# Designing a minibinder for a Dysgonomonas mobilization protein

The surface this binder covers is mostly helical, with a stretch of loop at one end and a mixture of nonpolar, polar and charged side chains. It belongs to a mobilization protein from Dysgonomonas, and the sequence shown may be a single domain of that protein.

Target sequence: MIEYRKKGGRPKKDFGQKKTYRINIKLITEEYYSLIAKVKNTKTTISDFVRDCLKKGYVKERITVEQLDYIRKLCGMANNLNQIARQANTQGYSNVAIEFQTMAERIDNVIKQLEQ

Starting minibinder, 65 residues: MSERARRAVAELREAAEHPEFFTDREILRRLANAFREVARSIVEGKATPEEIEEFNRLINENFAQ

Predicted structure:
Amino acid sequence: MIEYRKKGGRPKKDFGQKKTYRINIKLITEEYYSLIAKVKNTKTTISDFVRDCLKKGYVKERITVEQLDYIRKLCGMANNLNQIARQANTQGYSNVAIEFQTMAERIDNVIKQLEQ
Amino acid sequence: MSERARRAVAELREAAEHPEFFTDREILRRLANAFREVARSIVEGKATPEEIEEFNRLINENFAQ
Repeated sequence: MIEYRKKGGRPKKDFGQKKTYRINIKLITEEYYSLIAKVKNTKTTISDFVRDCLKKGYVKERITVEQLDYIRKLCGMANNLNQIARQANTQGYSNVAIEFQTMAERIDNVIKQLEQ
Repeated sequence: MSERARRAVAELREAAEHPEFFTDREILRRLANAFREVARSIVEGKATPEEIEEFNRLINENFAQ
């Protein structure tokens, strides 16, 4: 007669299939309302939002149409930086300084909007 | 490049190499800051062509369309 012996060690269950663990965190008021606003912007539940963040390793935030437009402008300027540097070398840095100041002001606006 | 520009580019590269550790908002902040500091270095005459080309490569490989 072959004796069946139960192996020690626990069965491996897919942890992600059963939601059995709870975490507790404490948030200050500003953090709490920021979280609620972000959840509403994503149109998910708080629990689903947090689980998605854990799976992806970062918090998803929606950017505004205006901020997306600034990104597109910034990326386009990268393609022109060498042309701008050659123009400055040929014509002098003072001849391009106003264009760079205007670009710097636009970039500062993007940074300010992101830091609100 | 100025010291501020080198630091800004390094912060952007970190986010580009490890995007899973940064929010889209933080990546964008680092991108915008790097453009500002590199552009300032160009206007001040402190950026070499090699540094500008390296920055353009970073942008084109990670953030362009």

All structures and binding changes here are computed predictions, not measurements. Each round makes one or more swaps in the parent sequence, meaning the best design so far. Swaps always refer to the binder.

## Helix 2 and the loop before it

Round 1. What does L28M, in the binder's helix 2, do to binding?

Prediction: Essentially no change. Neither the Leu28 nor the Met28 design can be placed reliably on the target, so there are no contacts to compare. The starting design remains the parent sequence.

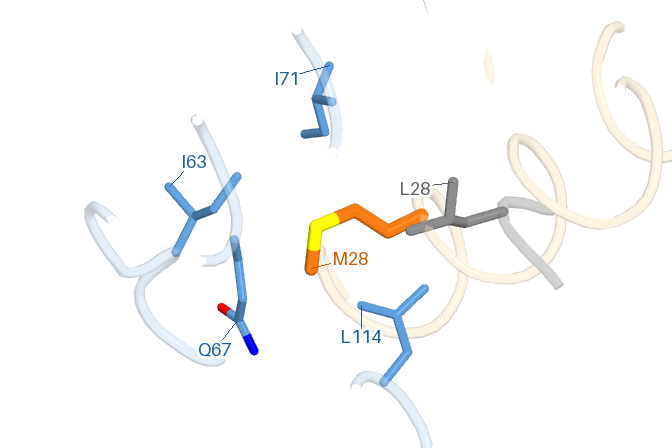
L28M is shown with the old side chain in gray, the new one in orange, and target Ile63, Gln67, Ile71 and Leu114 in blue. Dashes in these pictures mark polar contacts in a single prediction; only those that persist from model to model count as bonds in the text.

Round 2. How does the design fare with D24W and R25T in helix 2, plus N60S in helix 3?

Prediction: A large predicted gain, and all three swaps enter the parent sequence. The binder now takes a defined position. Trp24 lies against target Lys60, Ile63 and Ile71 and hydrogen-bonds to the Glu61 backbone, while Thr25 hydrogen-bonds to target Gln67 and touches Leu114. Ser60 makes no lasting contact. The broad indole ring plausibly provides an anchor that aspartate cannot, though no swap is tested alone.

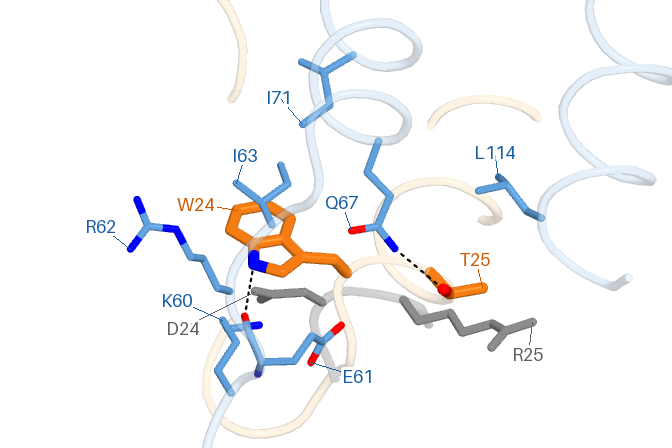
D24W and R25T appear with target Lys60, Glu61, Ile63, Gln67, Ile71 and Leu114.

Round 3. What follows from F21R, in the loop before helix 2?

Prediction: This swap is predicted to improve binding and is kept. Phe21 rests against target Lys56, whereas Arg21 only grazes Tyr58. The binder shifts, giving up some contacts while Trp24 reaches target Leu68 and Thr25 hydrogen-bonds to Glu61. The benefit may come from this repositioning more than from arginine's own contact.

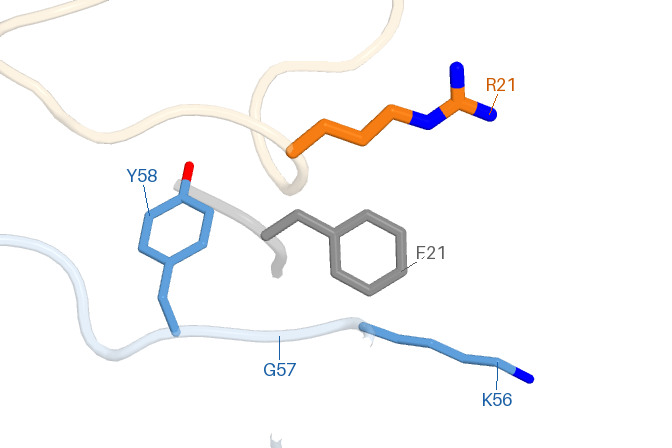
F21R is shown beside target Lys56, Gly57 and Tyr58.

## Along the face of helix 2

Round 4. What is the effect of R29M with F35W, both in helix 2?

Prediction: A large predicted loss, so the parent sequence stands. Met29 touches target Leu114 and Glu115 but cannot keep arginine's salt bridge to Glu115. Phe35 occupies a nonpolar patch formed by target Cys75, Ala78, Phe100, Met103, Ala104 and Ile107. The bulkier Trp35 moves toward Leu74, Met77 and Leu81 as the binder shifts. Either swap could be responsible.

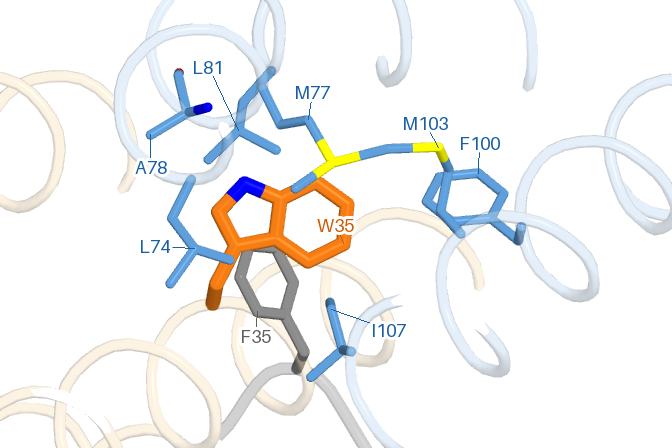
F35W is shown among target Leu74, Met77, Ala78, Leu81, Phe100, Met103 and Ile107.

Round 5. What does F35R do on its own?

Prediction: It is predicted to impair binding greatly and is dropped. Arg35 leaves target Phe100, Met103 and Ala104, hydrogen-bonding instead to the backbone of Leu74 and Cys75, and the binder moves. The nonpolar patch probably offers too little compensation for burying a charge.

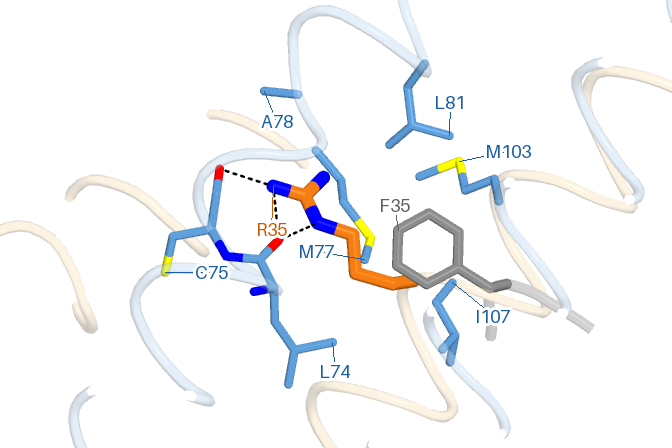
F35R appears with target Leu74, Cys75, Met77, Ala78 and Leu81.

Round 6. How do W24N and T25W affect binding?

Prediction: The pair brings a predicted loss and is not kept. Asn24 trades tryptophan's contacts with target Lys60, Ile63 and Leu68 for hydrogen bonds to Gln67 and the Arg62 backbone. Trp25 reaches target Tyr70 and its neighbors but lacks threonine's bonds to Glu61. The shifted binder also loses the Arg29 salt bridge. A ring at position 25 apparently does not make up for these changes.

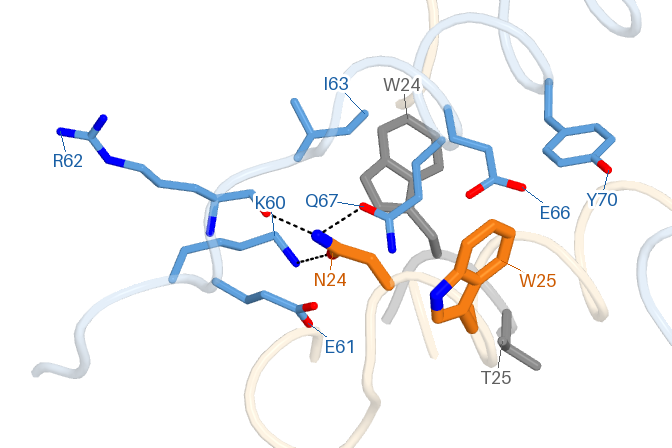
W24N and T25W are shown near target Lys60, Glu61, Arg62, Ile63, Gln67 and Tyr70.

Round 7. What happens when W24D and T25R restore the starting residues there?

Prediction: Binding is predicted to be impaired, and the parent sequence stays. Asp24 retains only the contact with target Ile63. Arg25 replaces threonine's hydrogen bonds to target Glu61 with a salt bridge and also bonds to the Leu114 backbone. These new interactions seem worth less than those of Trp24 and Thr25 together.

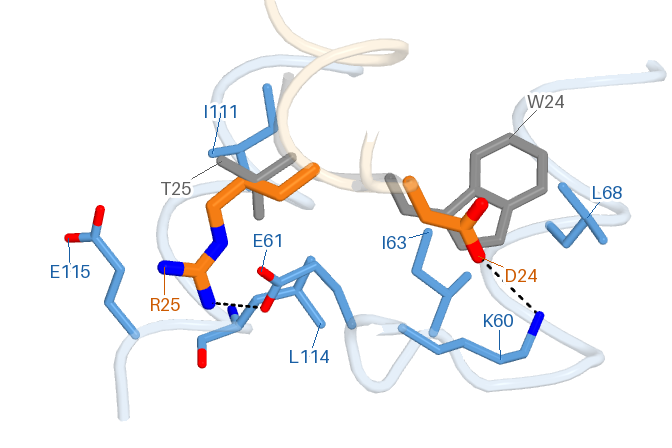
W24D and T25R appear with target Lys60, Glu61, Ile63, Leu68, Ile111, Leu114 and Glu115.

Round 8. What comes of E26M and R36F in helix 2, with I52K in helix 3?

Prediction: A large predicted loss, and none is kept. The variant has no dependable placement. In the parent sequence, Glu26 has no stable contact, Arg36 forms a salt bridge with target Asp108, and Ile52 touches target Tyr93. Removing the bridge or adding charge at a nonpolar contact could each be costly.

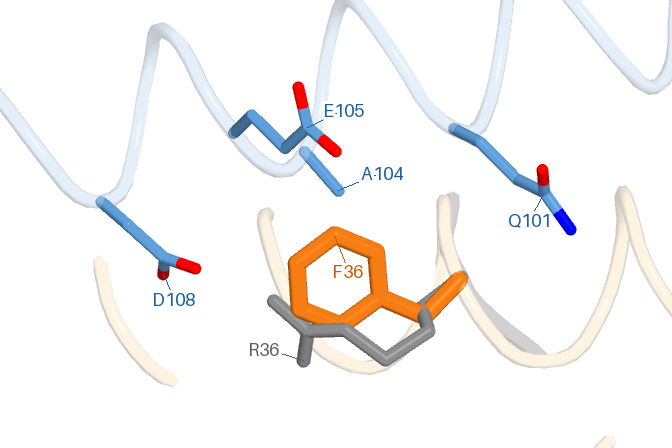
R36F, with the variant overlaid on the parent's pose, is shown near target Gln101, Ala104, Glu105 and Asp108.

Round 9. How does F35L compare with the parent sequence?

Prediction: Binding is predicted to be about the same, and Phe35 stays. Leu35 keeps target Phe100, Met103 and Ala104 while losing Cys75, Ala78 and Ile107. This suggests that a nonpolar side chain that fits is sufficient here, even without a ring.

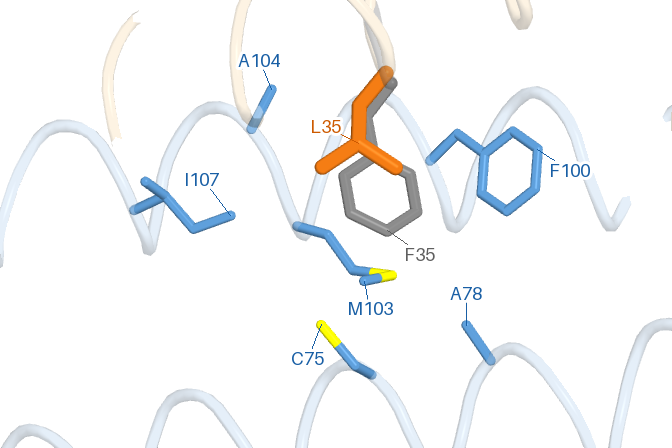
F35L is shown among target Cys75, Ala78, Phe100, Met103, Ala104 and Ile107.

Round 10. What results from W24Y together with A32N, midway along helix 2?

Prediction: The predicted loss is large, and both are discarded. Tyr24 still meets target Lys60 and Ile63, but not Leu68. Asn32 keeps alanine's contacts with target Ala104 and Ile107 and adds hydrogen bonds to Asp108 and the Ala104 backbone. However, the binder shifts, and Phe35 loses target Met103 and Ala104. Crowding at position 32 is one possible cause, and the smaller ring at 24 is another.

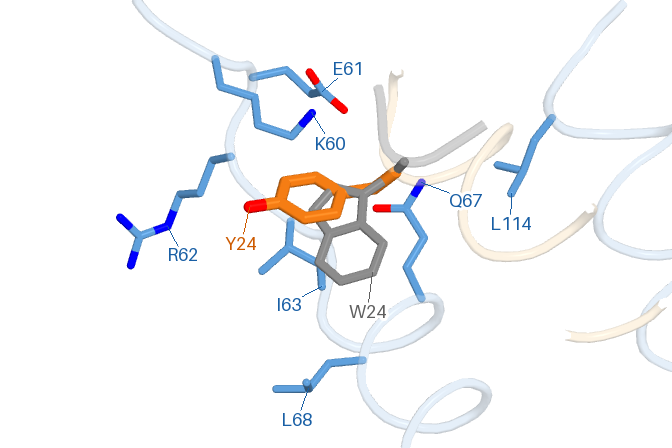
W24Y appears beside target Lys60, Glu61, Arg62, Ile63 and Leu68.

## Helices 2 and 3 and the flanking loops

Round 11. What do A32W and, in helix 3, N56H do?

Prediction: They are predicted to impair binding severely and are left out. Trp32 adds target Leu74 and Met103 to alanine's contacts, while His56 hydrogen-bonds to target Asn79 in place of Asn82. The binder moves, and Thr25 loses its bonds to target Glu61. Tryptophan may be too bulky for alanine's space, although His56 could contribute.

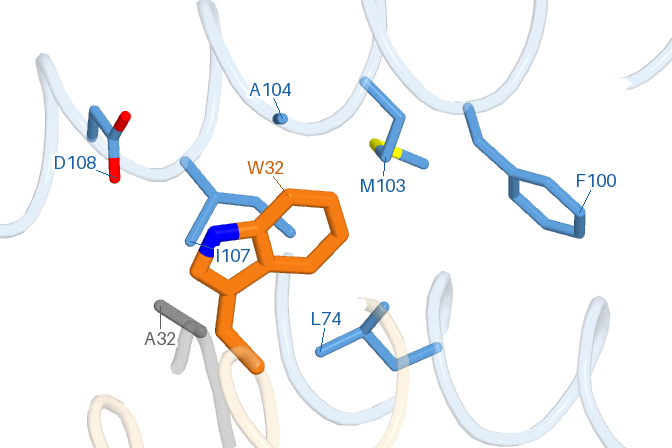
A32W is shown with target Leu74, Phe100, Met103, Ala104, Ile107 and Asp108.

Round 12. What if the loop swap F22Y accompanies W24D and T25R?

Prediction: A large predicted loss leaves the parent sequence unchanged. Phe22 makes a backbone hydrogen bond to target Lys60, but Tyr22 has no persistent contact. Asp24 again touches only target Ile63, and Arg25 bonds to the Leu114 backbone instead of Glu61. The drop exceeds that of round 7, suggesting that F22Y adds harm in this combination, perhaps by unsettling the loop.

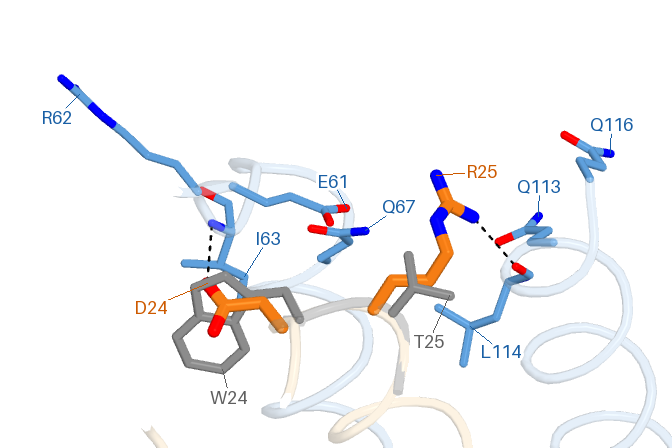
W24D and T25R, with the old binder overlaid on the new pose, appear near target Glu61, Ile63, Gln67 and Leu114.

Round 13. How does binding respond to F35K with I59L in helix 3?

Prediction: The pair is predicted to impair binding greatly and is dropped. Lys35 leaves target Phe100, Met103 and Ala104 and hydrogen-bonds to the backbone of Leu74 and Met77. Ile59 rests on target Cys75, whereas Leu59 only brushes Ala78. The resemblance to F35R points to charge at position 35, without clearing I59L.

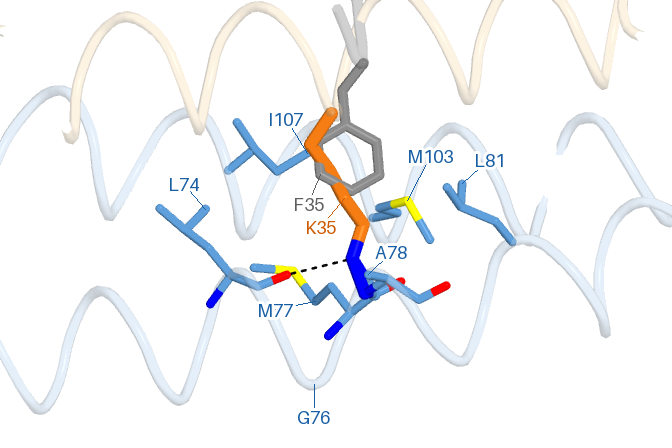
F35K is shown near target Leu74, Met77, Ala78, Leu81 and Ile107.

Round 14. What is the effect of E51D and N56V, both in helix 3?

Prediction: A predicted gain, and both join the parent sequence. Neither Glu51 nor Asp51 holds a contact with the target. Val56 gives up asparagine's hydrogen bond to target Asn82 but sits against Ala78, Asn79 and Asn82. Nearby, binder Ala39 replaces Ile42 against target Phe100. A snugger fit by valine is a reasonable explanation, though the swaps are not separated.

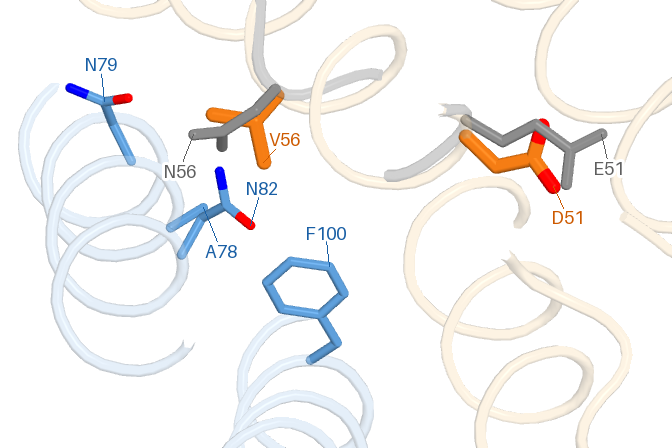
N56V and E51D appear with target Ala78, Asn79, Asn82 and Phe100.

Round 15. What follows from W24Y, A32V and, in the binder's tail, A64W?

Prediction: Together they give a large predicted loss and are not kept. Tyr24 loses target Lys60 and Glu61, Val32 trades Ala104 for Asp108, and Trp64 leaves Cys75 for Gly76, Asn80 and Leu81. As the binder shifts, its loop loses backbone hydrogen bonds to target Tyr58 and Lys60. That disruption may explain the result, but it cannot be assigned to one swap.

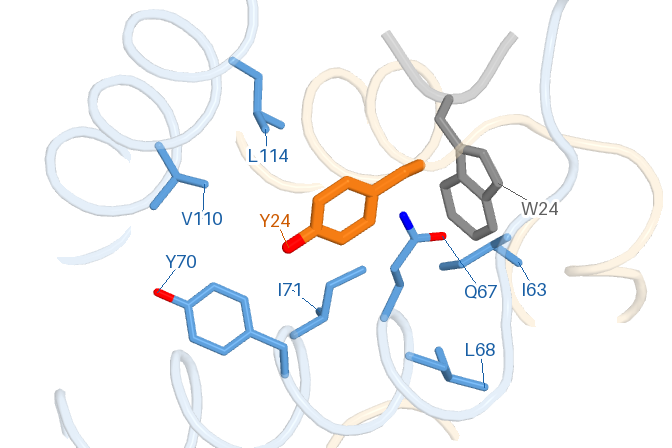
W24Y is shown among target Ile63, Gln67, Leu68, Ile71 and Leu114.

Round 16. How does the design fare with F35Y, plus I52V and E53H in helix 3?

Prediction: These are predicted to impair binding, so the parent sequence stands. Tyr35 keeps phenylalanine's contacts and adds target Cys75, while Val52 keeps Tyr93 and adds Phe100. His53 touches target Arg86 but loses glutamate's hydrogen bond to Asn82. That missing bond, or a hydroxyl in the nonpolar patch, may outweigh the added contacts.

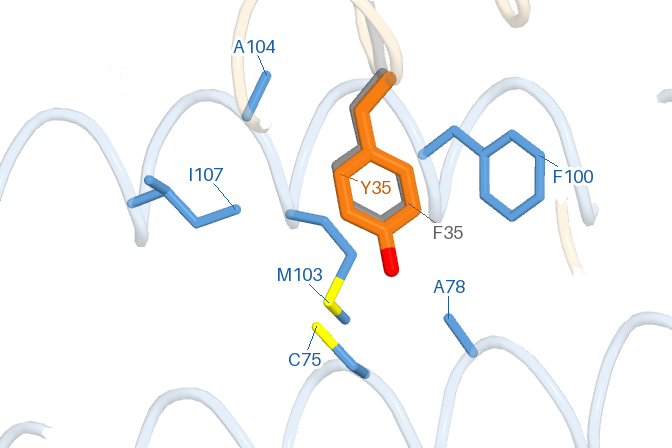
F35Y appears among target Cys75, Ala78, Phe100, Met103, Ala104 and Ile107.

## The whole interface

The best design comes from round 14 and carries F21R, D24W, R25T, E51D, N56V and N60S. It shows a large predicted gain over the start, with a confidently modelled interface.

Final sequence: MSERARRAVAELREAAEHPERFTWTEILRRLANAFREVARSIVEGKATPEDIEEFVRLISENFAQ

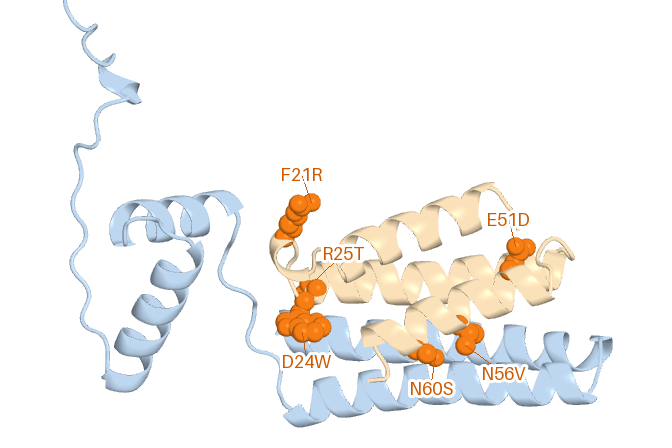
The final complex shows the target in pale blue and the binder in pale orange, with side chains that differ from the start as orange spheres.

At the target's loop, the predictions favor the binder pair Trp24 and Thr25: a broad ring against target Lys60, Ile63 and Leu68, beside a small hydrogen-bonding partner for Glu61. They also favor Arg21 over phenylalanine, in a binder loop whose backbone bonds to target Tyr58 and Lys60.

Along the target's helices, the favored design presents nonpolar Leu28, Leu31, Ala32 and Phe35, with leucine doing about as well at 35. Binder Arg29 and Arg36 pair with target Glu115 and Asp108. Helix 3 adds Ile52 at target Tyr93, Glu53 and Val56 at Asn82, and Ile59 at Cys75.

The clearest thing the predictions disfavor is positive charge at position 35. Less directly, since the swaps come in groups, they argue against enlarging Ala32 or Phe35, replacing the Trp24 and Thr25 pair, or removing the arginines that form salt bridges.